# Side-chain mutations in an antibody Fv against a Bacillus transcriptional regulator

The binder covers a mostly helical surface of the anaerobic benzoate catabolism transcriptional regulator from Bacillus. This surface combines nonpolar and charged side chains and extends into an adjoining loop.

Target sequence: MASKEFGLYIKILREEKGFHSQRALSSKIGVSNATIARIERGETSASYETLCKMADVFSIDYRDLVDKQDSFEEPKEMTLHEKLKMLNEGQLRKINQLLDELLKGK

Starting Fv: VH: EVQLLESGGGLVQPGGSLRLSCAASGFTVERAEMSWVRQAPGKGLEWVSSISPGDDDTYYADSVKGRFTISRDNSKNTLYLQMNSLRAEDTAVYYCARMRTTEISPRRDQPVWGQGTTVTVSS VL: QAVLTQPASLSASPGASASLTCTLRSGISVGSYIIYWYQQKPGSPPQYLLRYWSDSSKQQGSGVPSRFSGSKDASANAGILLISGLQSEDEADYYCMIRRRKRLVFGGGTKLTVL

A model of the two together, with the target as the first chain:
């Protein structure tokens, strides 16, 4: 999941590297200003390509940015509905049998 | 050099209150994920509470929610844990830790722990 | 069921290797989490050893000898701390940790004895 903490890190890094607006950075690396804005607000993750472009312009190792993003992001937890979609027919039959037993014991 | 120094522990009766402090140096508390982790005598590590960098979102273990409050004073670069309605099971060494930071540093970002402060809740 | 399970104790000889496991609960995949490792000696605070997500995304703690390394065993759903070339000073408690749902989750710890 995208992270507000990583977004804050990117904002601080951008400013420290002399890009005092999101547009100054977006123009330099060739992405939309909206892309930078969404990353900094934690609304979307930066793609690998975007991280590489940022690292180039900041004169840092792109792997440091990748590691930083990874360290702040948490896995998205699946909903019950999403979990059920991952099951095969045999597994679904077992889940349905369990539900039948629970409902019978009410 | 990053350093964390806890204080404010002591002996307190059940139902009492204590405020723990963690003075930080070498980094800015406002820009870090700060946590309290405790360890009861002879037991393992137990996460107590965390505060997020920047927006001060706070998180608590179920065992302390409603009784403990994490906060920080950015002007003093200090983290706090206000502990109310203390119980015997709150007896532990309380560690302050910087878990992550949004600061830009030439050195690697890694967890740092303080020395701990001891809280004893006893009649 | 605990989110993270570690064996309570493990013994190994000096010069040998110890493989410390940190097993995630069924339904929580080790592949999705960074596994943090800490060492704690009696009377001292925990000390950060390393973290491991993958071979391309890992970090050795400052001053931590290269004989400490992290990995994952996907078939066992576990993080692994490998300590090679065991020395008497490696006798300590070892904790794994993950971040989940904005919380820090610790394992119960493994007491490593070097005999």
């Amino acid at each position: 999941m995208a992270s507000k903490e990583f977004g804050l890190y990117i904002k601080i890094l951008r400013e420290e590297k002399g890009f005092h607006s999101q547009r100054a950075l977006s123009s330099k690396i060739g992405v939309s200003n909206a892309t930078i804005a969404r990353i900094e607000r934690g609304e979307t993750s930066a793609s690998y390509e975007t991280l590489c472009k940022m690292a180039d312009v900041f004169s840092i190792d792109y792997r440091d940015l990748v590691d930083k993003q990874d360290s702040f992001e948490e896995p998205k937890e699946m909903t019950l509905h999403e979990k059920l979609k991952m099951l095969n027919e045999g597994q679904l039959r077992k889940i349905n049998q369990l539900l039948d037993e629970l409902l019978k014991g009410k | 050099e990053v350093q964390l120094l806890e204080s404010g522990g002591g002996l307190v009766q059940p139902g009492g209150s204590l405020r723990l402090s963690c003075a930080a140096s070498g980094f800015t508390v406002e820009r870090a994920e700060m946590s309290w982790v405790r360890q009861a005598p002879g037991k393992g590590l137990e996460w107590v509470s965390s505060i997020s960098p920047g927006d001060d979102d706070t998180y608590y273990a179920d065992s302390v929610k409603g009784r403990f409050t994490i906060s920080r004073d950015n002007s003093k670069n200090t983290l706090y844990l206000q502990m109310n309605s203390l119980r015997a099971e709150d007896t532990a060494v309380y560690y302050c830790a910087r878990m992550r930071t949004t600061e830009i540093s030439p050195r690697r970002d890694q967890p740092v722990w303080g020395q701990g402060t001891t809280v004893t809740v006893s009649s | 069921q605990a989110v993270l399970t570690q064996p309570a104790s493990l013994s190994a000889s000096p010069g040998a290797s110890a493989s410390l496991t940190c097993t995630l609960r069924s339904g929580i995949s080790v592949g999705s989490y960074i596994i943090y490792w800490y060492q704690q000696k009696p009377g001292s605070p925990p000390q950060y050893l390393l973290r491991y997500w993958s071979d391309s995304s890992k970090q050795q703690g400052s001053g931590v000898p290269s004989r400490f390394s992290g990995s994952k065993d996907a078939s066992a759903n576990a993080g692994i701390l490998l300590i090679s070339g065991l020395q008497s000073e490696d006798e300590a408690d070892y904790y794994c940790m993950i971040r989940r749902r904005k919380r820090l989750v610790f394992g119960g710890g493994t007491k490593l004895t070097v005999l």

Binder residues are labelled HC (heavy chain) or LC (light chain), and numbering is sequential along each chain. Initially, the HC faces the target helix from Glu5 to Glu16, along with target Lys68, Ser71 and Phe72, while the LC lies along the stretch from target Asp67 to Glu77.

All structures and binding outcomes here are computed, not measured. Each round compares one mutation with the reference, the best design so far.

## Round 1: HC Arg100 to Met

Following mutation of HC Arg100 to Met, predicted binding is greatly reduced. This CDR-H3 arginine hydrogen bonds to the backbone of target Ser71 and rests against target Phe72. The variant cannot be placed reliably on the target, possibly because methionine lacks the hydrogen-bonding guanidinium group. Arginine is retained.

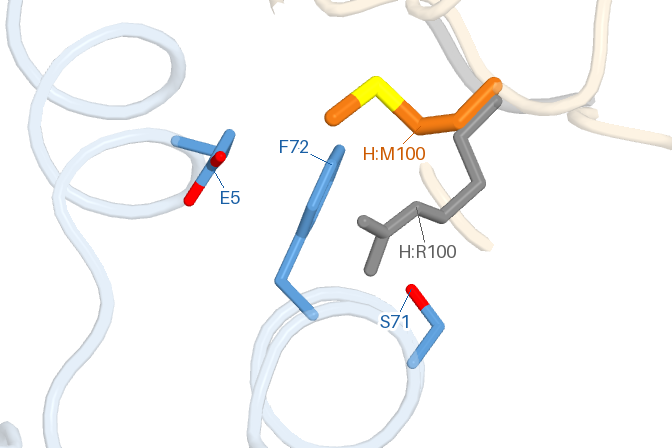
HC Arg100 to Met, overlaid on the earlier pose, with the old side chain gray, the new one orange and target Glu5, Ser71 and Phe72 blue. Throughout, dashed lines are the polar contacts of just the one model drawn; the text follows the consensus of the predictions, so the two can differ.

## Round 2: HC Gly54 to Tyr

HC Gly54 to Tyr is expected to weaken binding. The glycine, in CDR-H2, only grazes target Leu8, and the variant has no dependable binding geometry. A ring may be too bulky here, or the loop may need glycine's backbone freedom. Glycine stays.

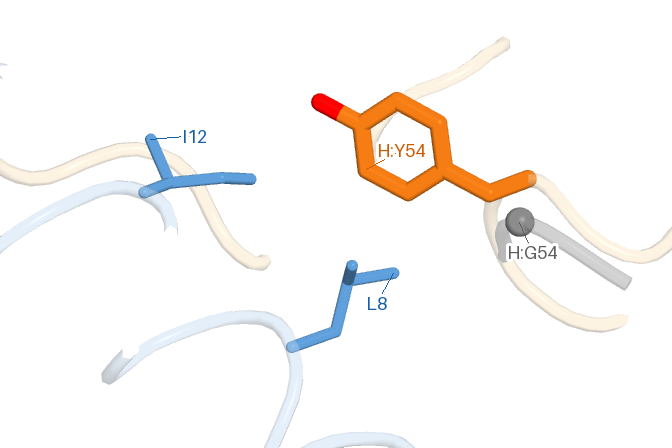
HC Gly54 to Tyr, with target Leu8 and Ile12.

## Round 3: HC Thr102 to Leu

Introducing HC Thr102 to Leu raises predicted affinity. In CDR-H3, threonine contacts target Glu5, Leu8 and Tyr9, whereas leucine sits among target Leu8, Tyr9, Ile12 and Phe72. The larger aliphatic side chain probably fills this hydrophobic patch better.

Nearby, HC Glu103 gains a backbone hydrogen bond to target Lys68, while HC Ile104 loses contact with target Tyr9 and Ile12. This variant becomes the reference.

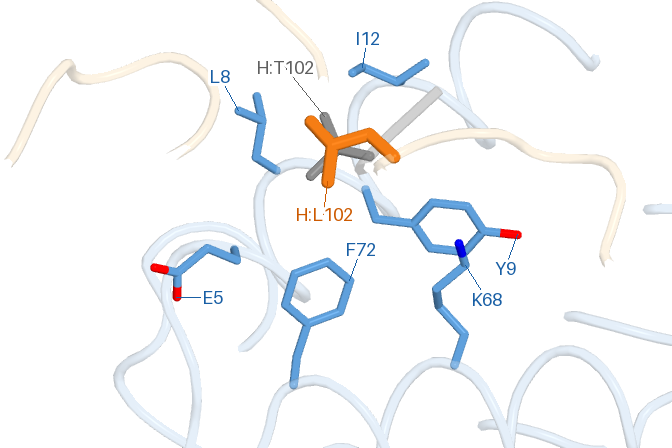
HC Thr102 to Leu, with target Glu5, Leu8, Tyr9, Ile12, Lys68 and Phe72.

## Round 4: LC Arg100 to Asn

If LC Arg100 is mutated to Asn, binding is predicted to stay about the same. This CDR-L3 arginine brushes target Glu74, and asparagine is similarly peripheral beside target Glu74 and Pro75.

Elsewhere, LC Ser32 trades contact with target Pro75 for a backbone hydrogen bond with target Lys76, LC Trp53 meets the same lysine, and LC Ala74 reaches target Met86. Hydrogen bonds from HC Arg100 to target Phe72 and from LC Arg101 to target Glu74 disappear. These shifts may offset one another. The reference is unchanged.

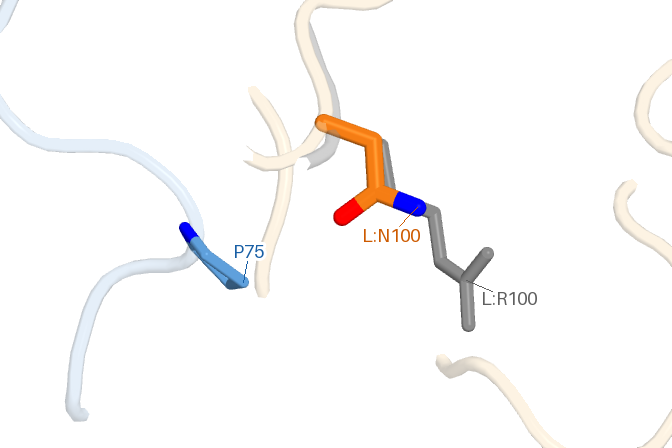
LC Arg100 to Asn near target Pro75, with the earlier binder overlaid on the new pose.

## Round 5: HC Thr101 to Trp

Following mutation of HC Thr101 to Trp, computed binding is sharply reduced. Both residues make a backbone hydrogen bond from CDR-H3 to target Lys68, and the variant adds packing between LC Arg101 and target Glu77. The contacts therefore do not explain the loss. Threonine is kept.

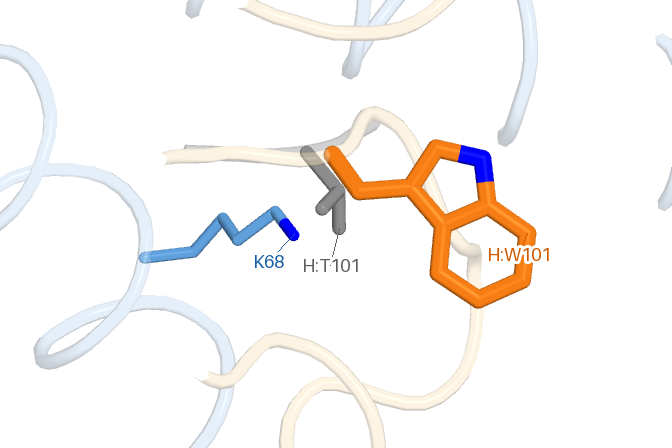
HC Thr101 to Trp, with target Lys68.

## Round 6: HC Leu102 to Trp

HC Leu102 to Trp is expected to weaken binding severely. Like leucine, tryptophan touches target Leu8, Tyr9, Ile12 and Phe72. Around it, HC Arg31 loses target Ile12, HC Ile104 exchanges target Glu16 for Tyr9, and LC Lys102 gains a salt bridge to target Glu5. The indole may overfill a patch suited to an intermediate size. Leucine remains.

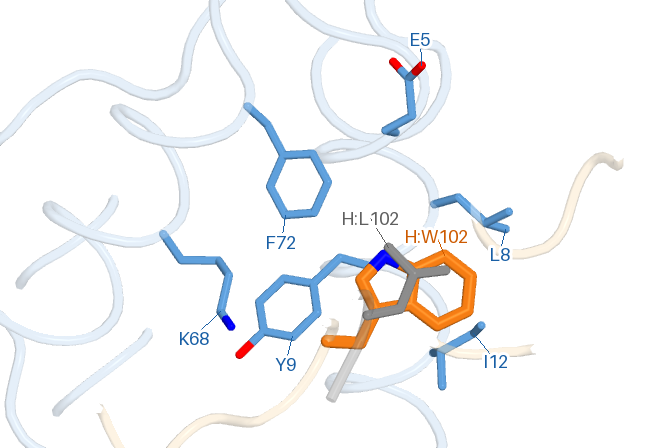
HC Leu102 to Trp, with target Glu5, Leu8, Tyr9, Ile12, Lys68 and Phe72.

## Round 7: HC Arg100 to Phe

Introducing HC Arg100 to Phe greatly lowers modelled affinity. In the current reference, arginine both lies against target Phe72 and hydrogen bonds to its backbone. Phenylalanine could offer packing but not that bond, which may be why its placement is uncertain. The mutation is dropped.

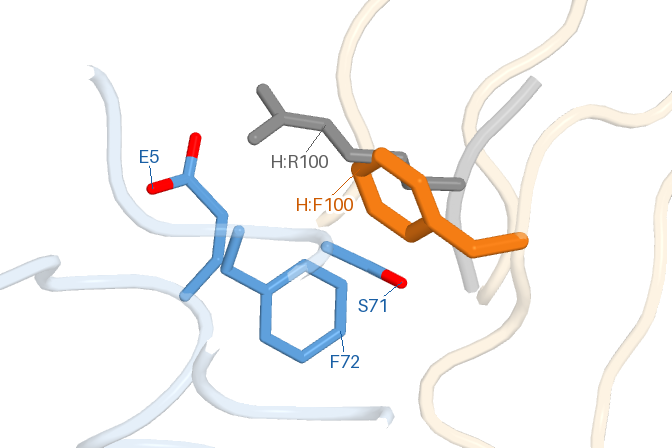
HC Arg100 to Phe, with target Glu5, Ser71 and Phe72.

## Round 8: HC Thr101 to Val

If HC Thr101 is mutated to Val, binding is predicted to become far weaker. Threonine bonds through its backbone to target Lys68, whereas the variant yields no trustworthy complex. Valine nearly matches threonine in shape but, like tryptophan, lacks its hydroxyl, suggesting that this group helps organize the loop. Threonine stays.

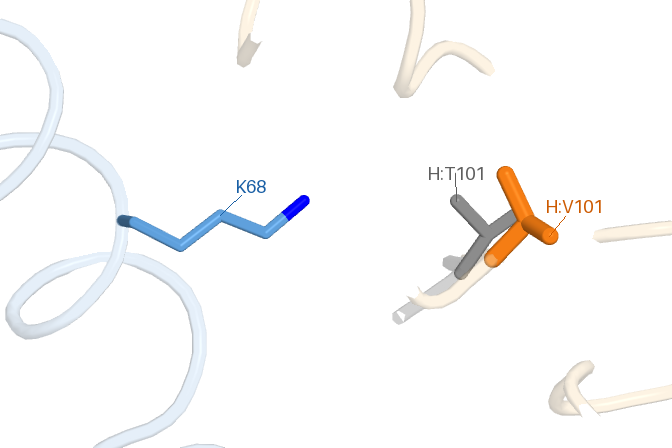
HC Thr101 to Val, with target Lys68.

## Round 9: HC Arg100 to Ser

Following mutation of HC Arg100 to Ser, predicted binding falls steeply. No reliable arrangement emerges to replace arginine's contacts with target Phe72. Taken with methionine and phenylalanine, the short, polar serine suggests that this position needs both reach and hydrogen-bond donors, and perhaps positive charge. Arginine is retained.

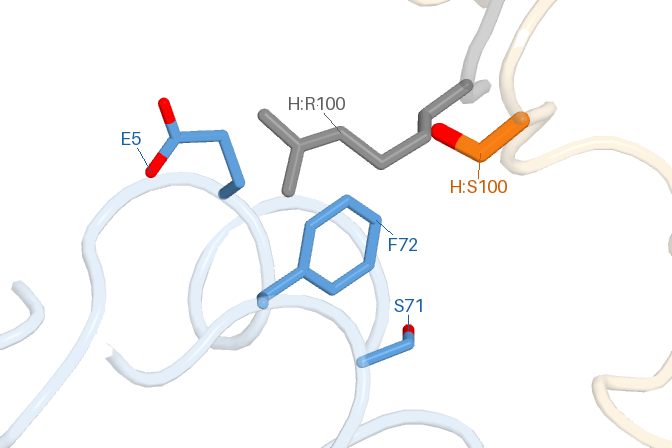
HC Arg100 to Ser, with target Glu5, Ser71 and Phe72.

## Round 10: HC Ile104 to Val

HC Ile104 to Val is expected to leave binding essentially as is. Either CDR-H3 side chain contacts target Leu13 and Glu16, so the extra carbon appears dispensable. LC Arg101 gains packing against target Glu77, and HC Glu103 loses its backbone bond to target Lys68. The reference keeps isoleucine.

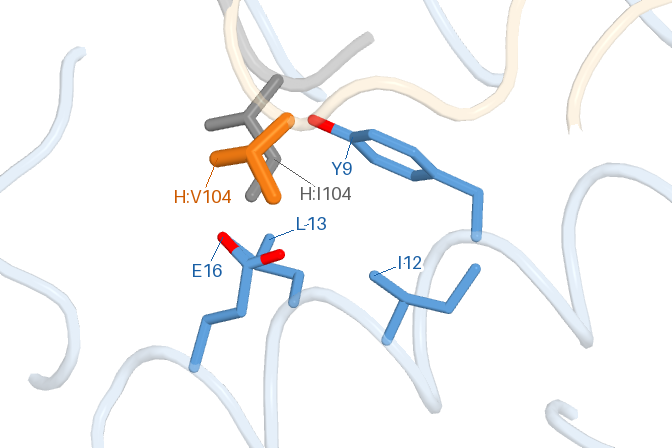
HC Ile104 to Val, with target Tyr9, Ile12, Leu13 and Glu16.

## Round 11: LC Tyr36 to Asn

Introducing LC Tyr36 to Asn roughly preserves predicted affinity. The CDR-L1 tyrosine only skims target Ser71, and asparagine makes no persistent target contact, so little seems to be lost. Tyrosine remains.

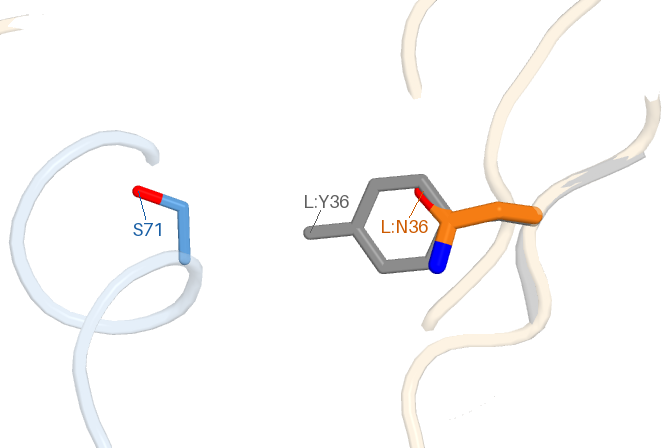
LC Tyr36 to Asn, with target Ser71.

## Round 12: LC Arg51 to Gln

If LC Arg51 is mutated to Gln, computed binding stays about the same. This framework arginine forms a salt bridge with target Asp67, while glutamine has no lasting partner on the target. The bridge may barely repay the cost of desolvating its charges. The mutation is not carried forward.

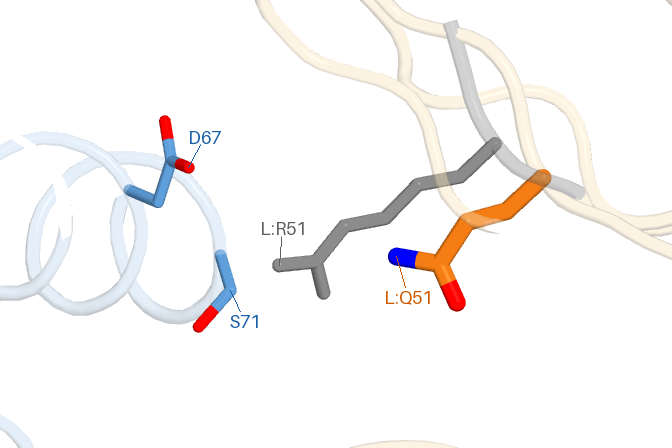
LC Arg51 to Gln, with target Asp67 and Ser71.

## Round 13: LC Tyr33 to His

Following mutation of LC Tyr33 to His, modelled binding is essentially unaltered. Both rings lie against target Pro75 from CDR-L1, suggesting that either flat face suits the proline. Tyrosine is kept.

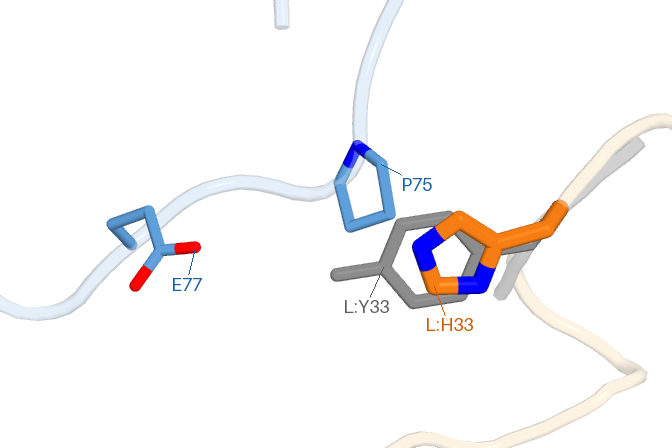
LC Tyr33 to His, with target Pro75 and Glu77.

## Round 14: LC Arg101 to Tyr

LC Arg101 to Tyr is expected to leave binding much as it is. The CDR-L3 arginine makes a backbone hydrogen bond to target Glu74 and a salt bridge with target Glu77. Tyrosine instead leans against that Glu77, which may compensate. Arginine stays.

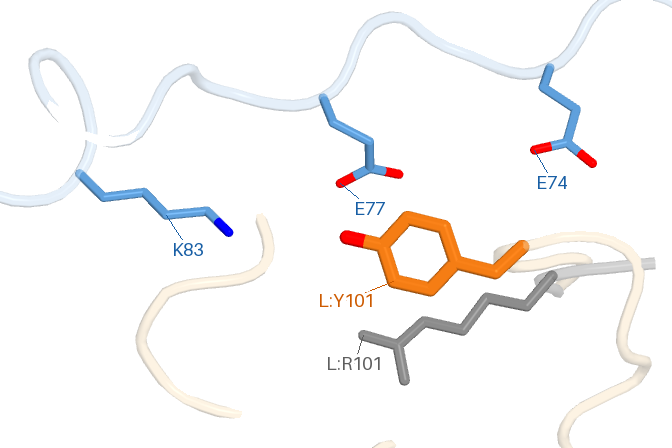
LC Arg101 to Tyr, with target Glu74, Glu77 and Lys83.

## Round 15: LC Arg51 to Lys

Introducing LC Arg51 to Lys raises computed affinity. Both residues form a salt bridge with target Asp67, so the contacts alone do not explain the gain. Since glutamine performs like arginine, the compact lysine amine may simply place the charge more favorably. This variant becomes the reference.

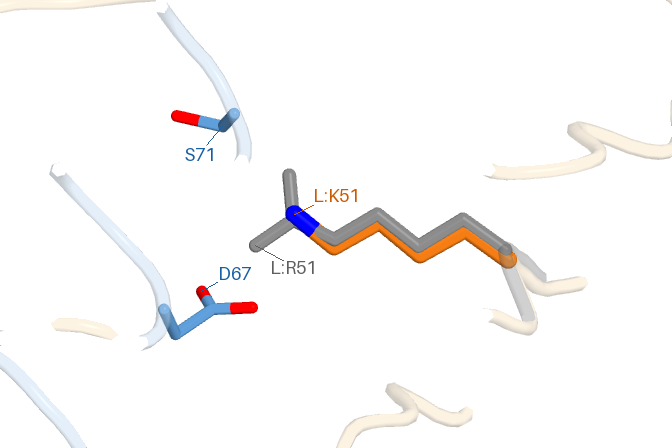
LC Arg51 to Lys, with target Asp67 and Ser71.

## Round 16: LC Trp53 to Lys

If LC Trp53 is mutated to Lys, binding is predicted to improve. In the reference, this CDR-L2 tryptophan has no consistent target contact. Lysine forms a salt bridge with target Asp70, plausibly complementing the acidic surface.

Elsewhere, HC Arg100 gains packing against target Ser71 and HC Ile104 against target Tyr9. However, HC Ser52 loses a hydrogen bond to target Glu5, and HC Arg108 approaches the similarly charged target Arg63. The mutation is carried forward.

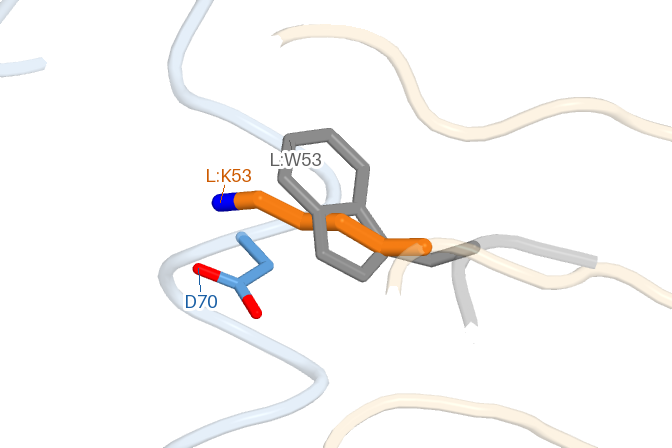
LC Trp53 to Lys, with target Asp70.

## HC Thr102 to Leu, LC Arg51 to Lys and LC Trp53 to Lys combined

The best design carries these three mutations and is predicted to bind far better than the starting Fv. Its interface is modelled with moderate confidence.

Final Fv: VH: EVQLLESGGGLVQPGGSLRLSCAASGFTVERAEMSWVRQAPGKGLEWVSSISPGDDDTYYADSVKGRFTISRDNSKNTLYLQMNSLRAEDTAVYYCARMRTLEISPRRDQPVWGQGTTVTVSS VL: QAVLTQPASLSASPGASASLTCTLRSGISVGSYIIYWYQQKPGSPPQYLLKYKSDSSKQQGSGVPSRFSGSKDASANAGILLISGLQSEDEADYYCMIRRRKRLVFGGGTKLTVL

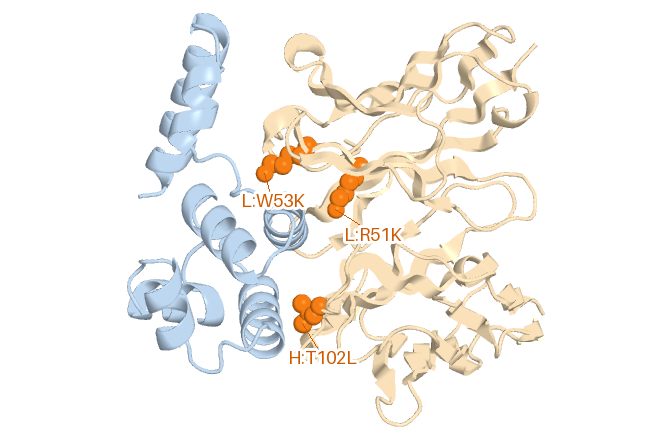
The final complex, with the target pale blue, the binder pale orange and side chains that differ from the start as orange spheres.

## What the predictions favor

The predictions favor an interface centred on CDR-H3. HC position 100 prefers arginine, which engages the target backbone at Ser71 or Phe72, and HC position 101 prefers threonine. HC position 102 is best served by leucine, a medium-sized aliphatic residue, against target Leu8, Tyr9, Ile12 and Phe72. HC position 104 accepts isoleucine or valine.

On the LC, lysines at positions 51 and 53 are favored opposite target Asp67 and Asp70. The substitutions tested at LC positions 33, 36, 100 and 101 make little predicted difference.

The models argue against replacing HC Arg100 or HC Thr101, even with a similarly shaped residue, and against large aromatic side chains at HC positions 54 and 102.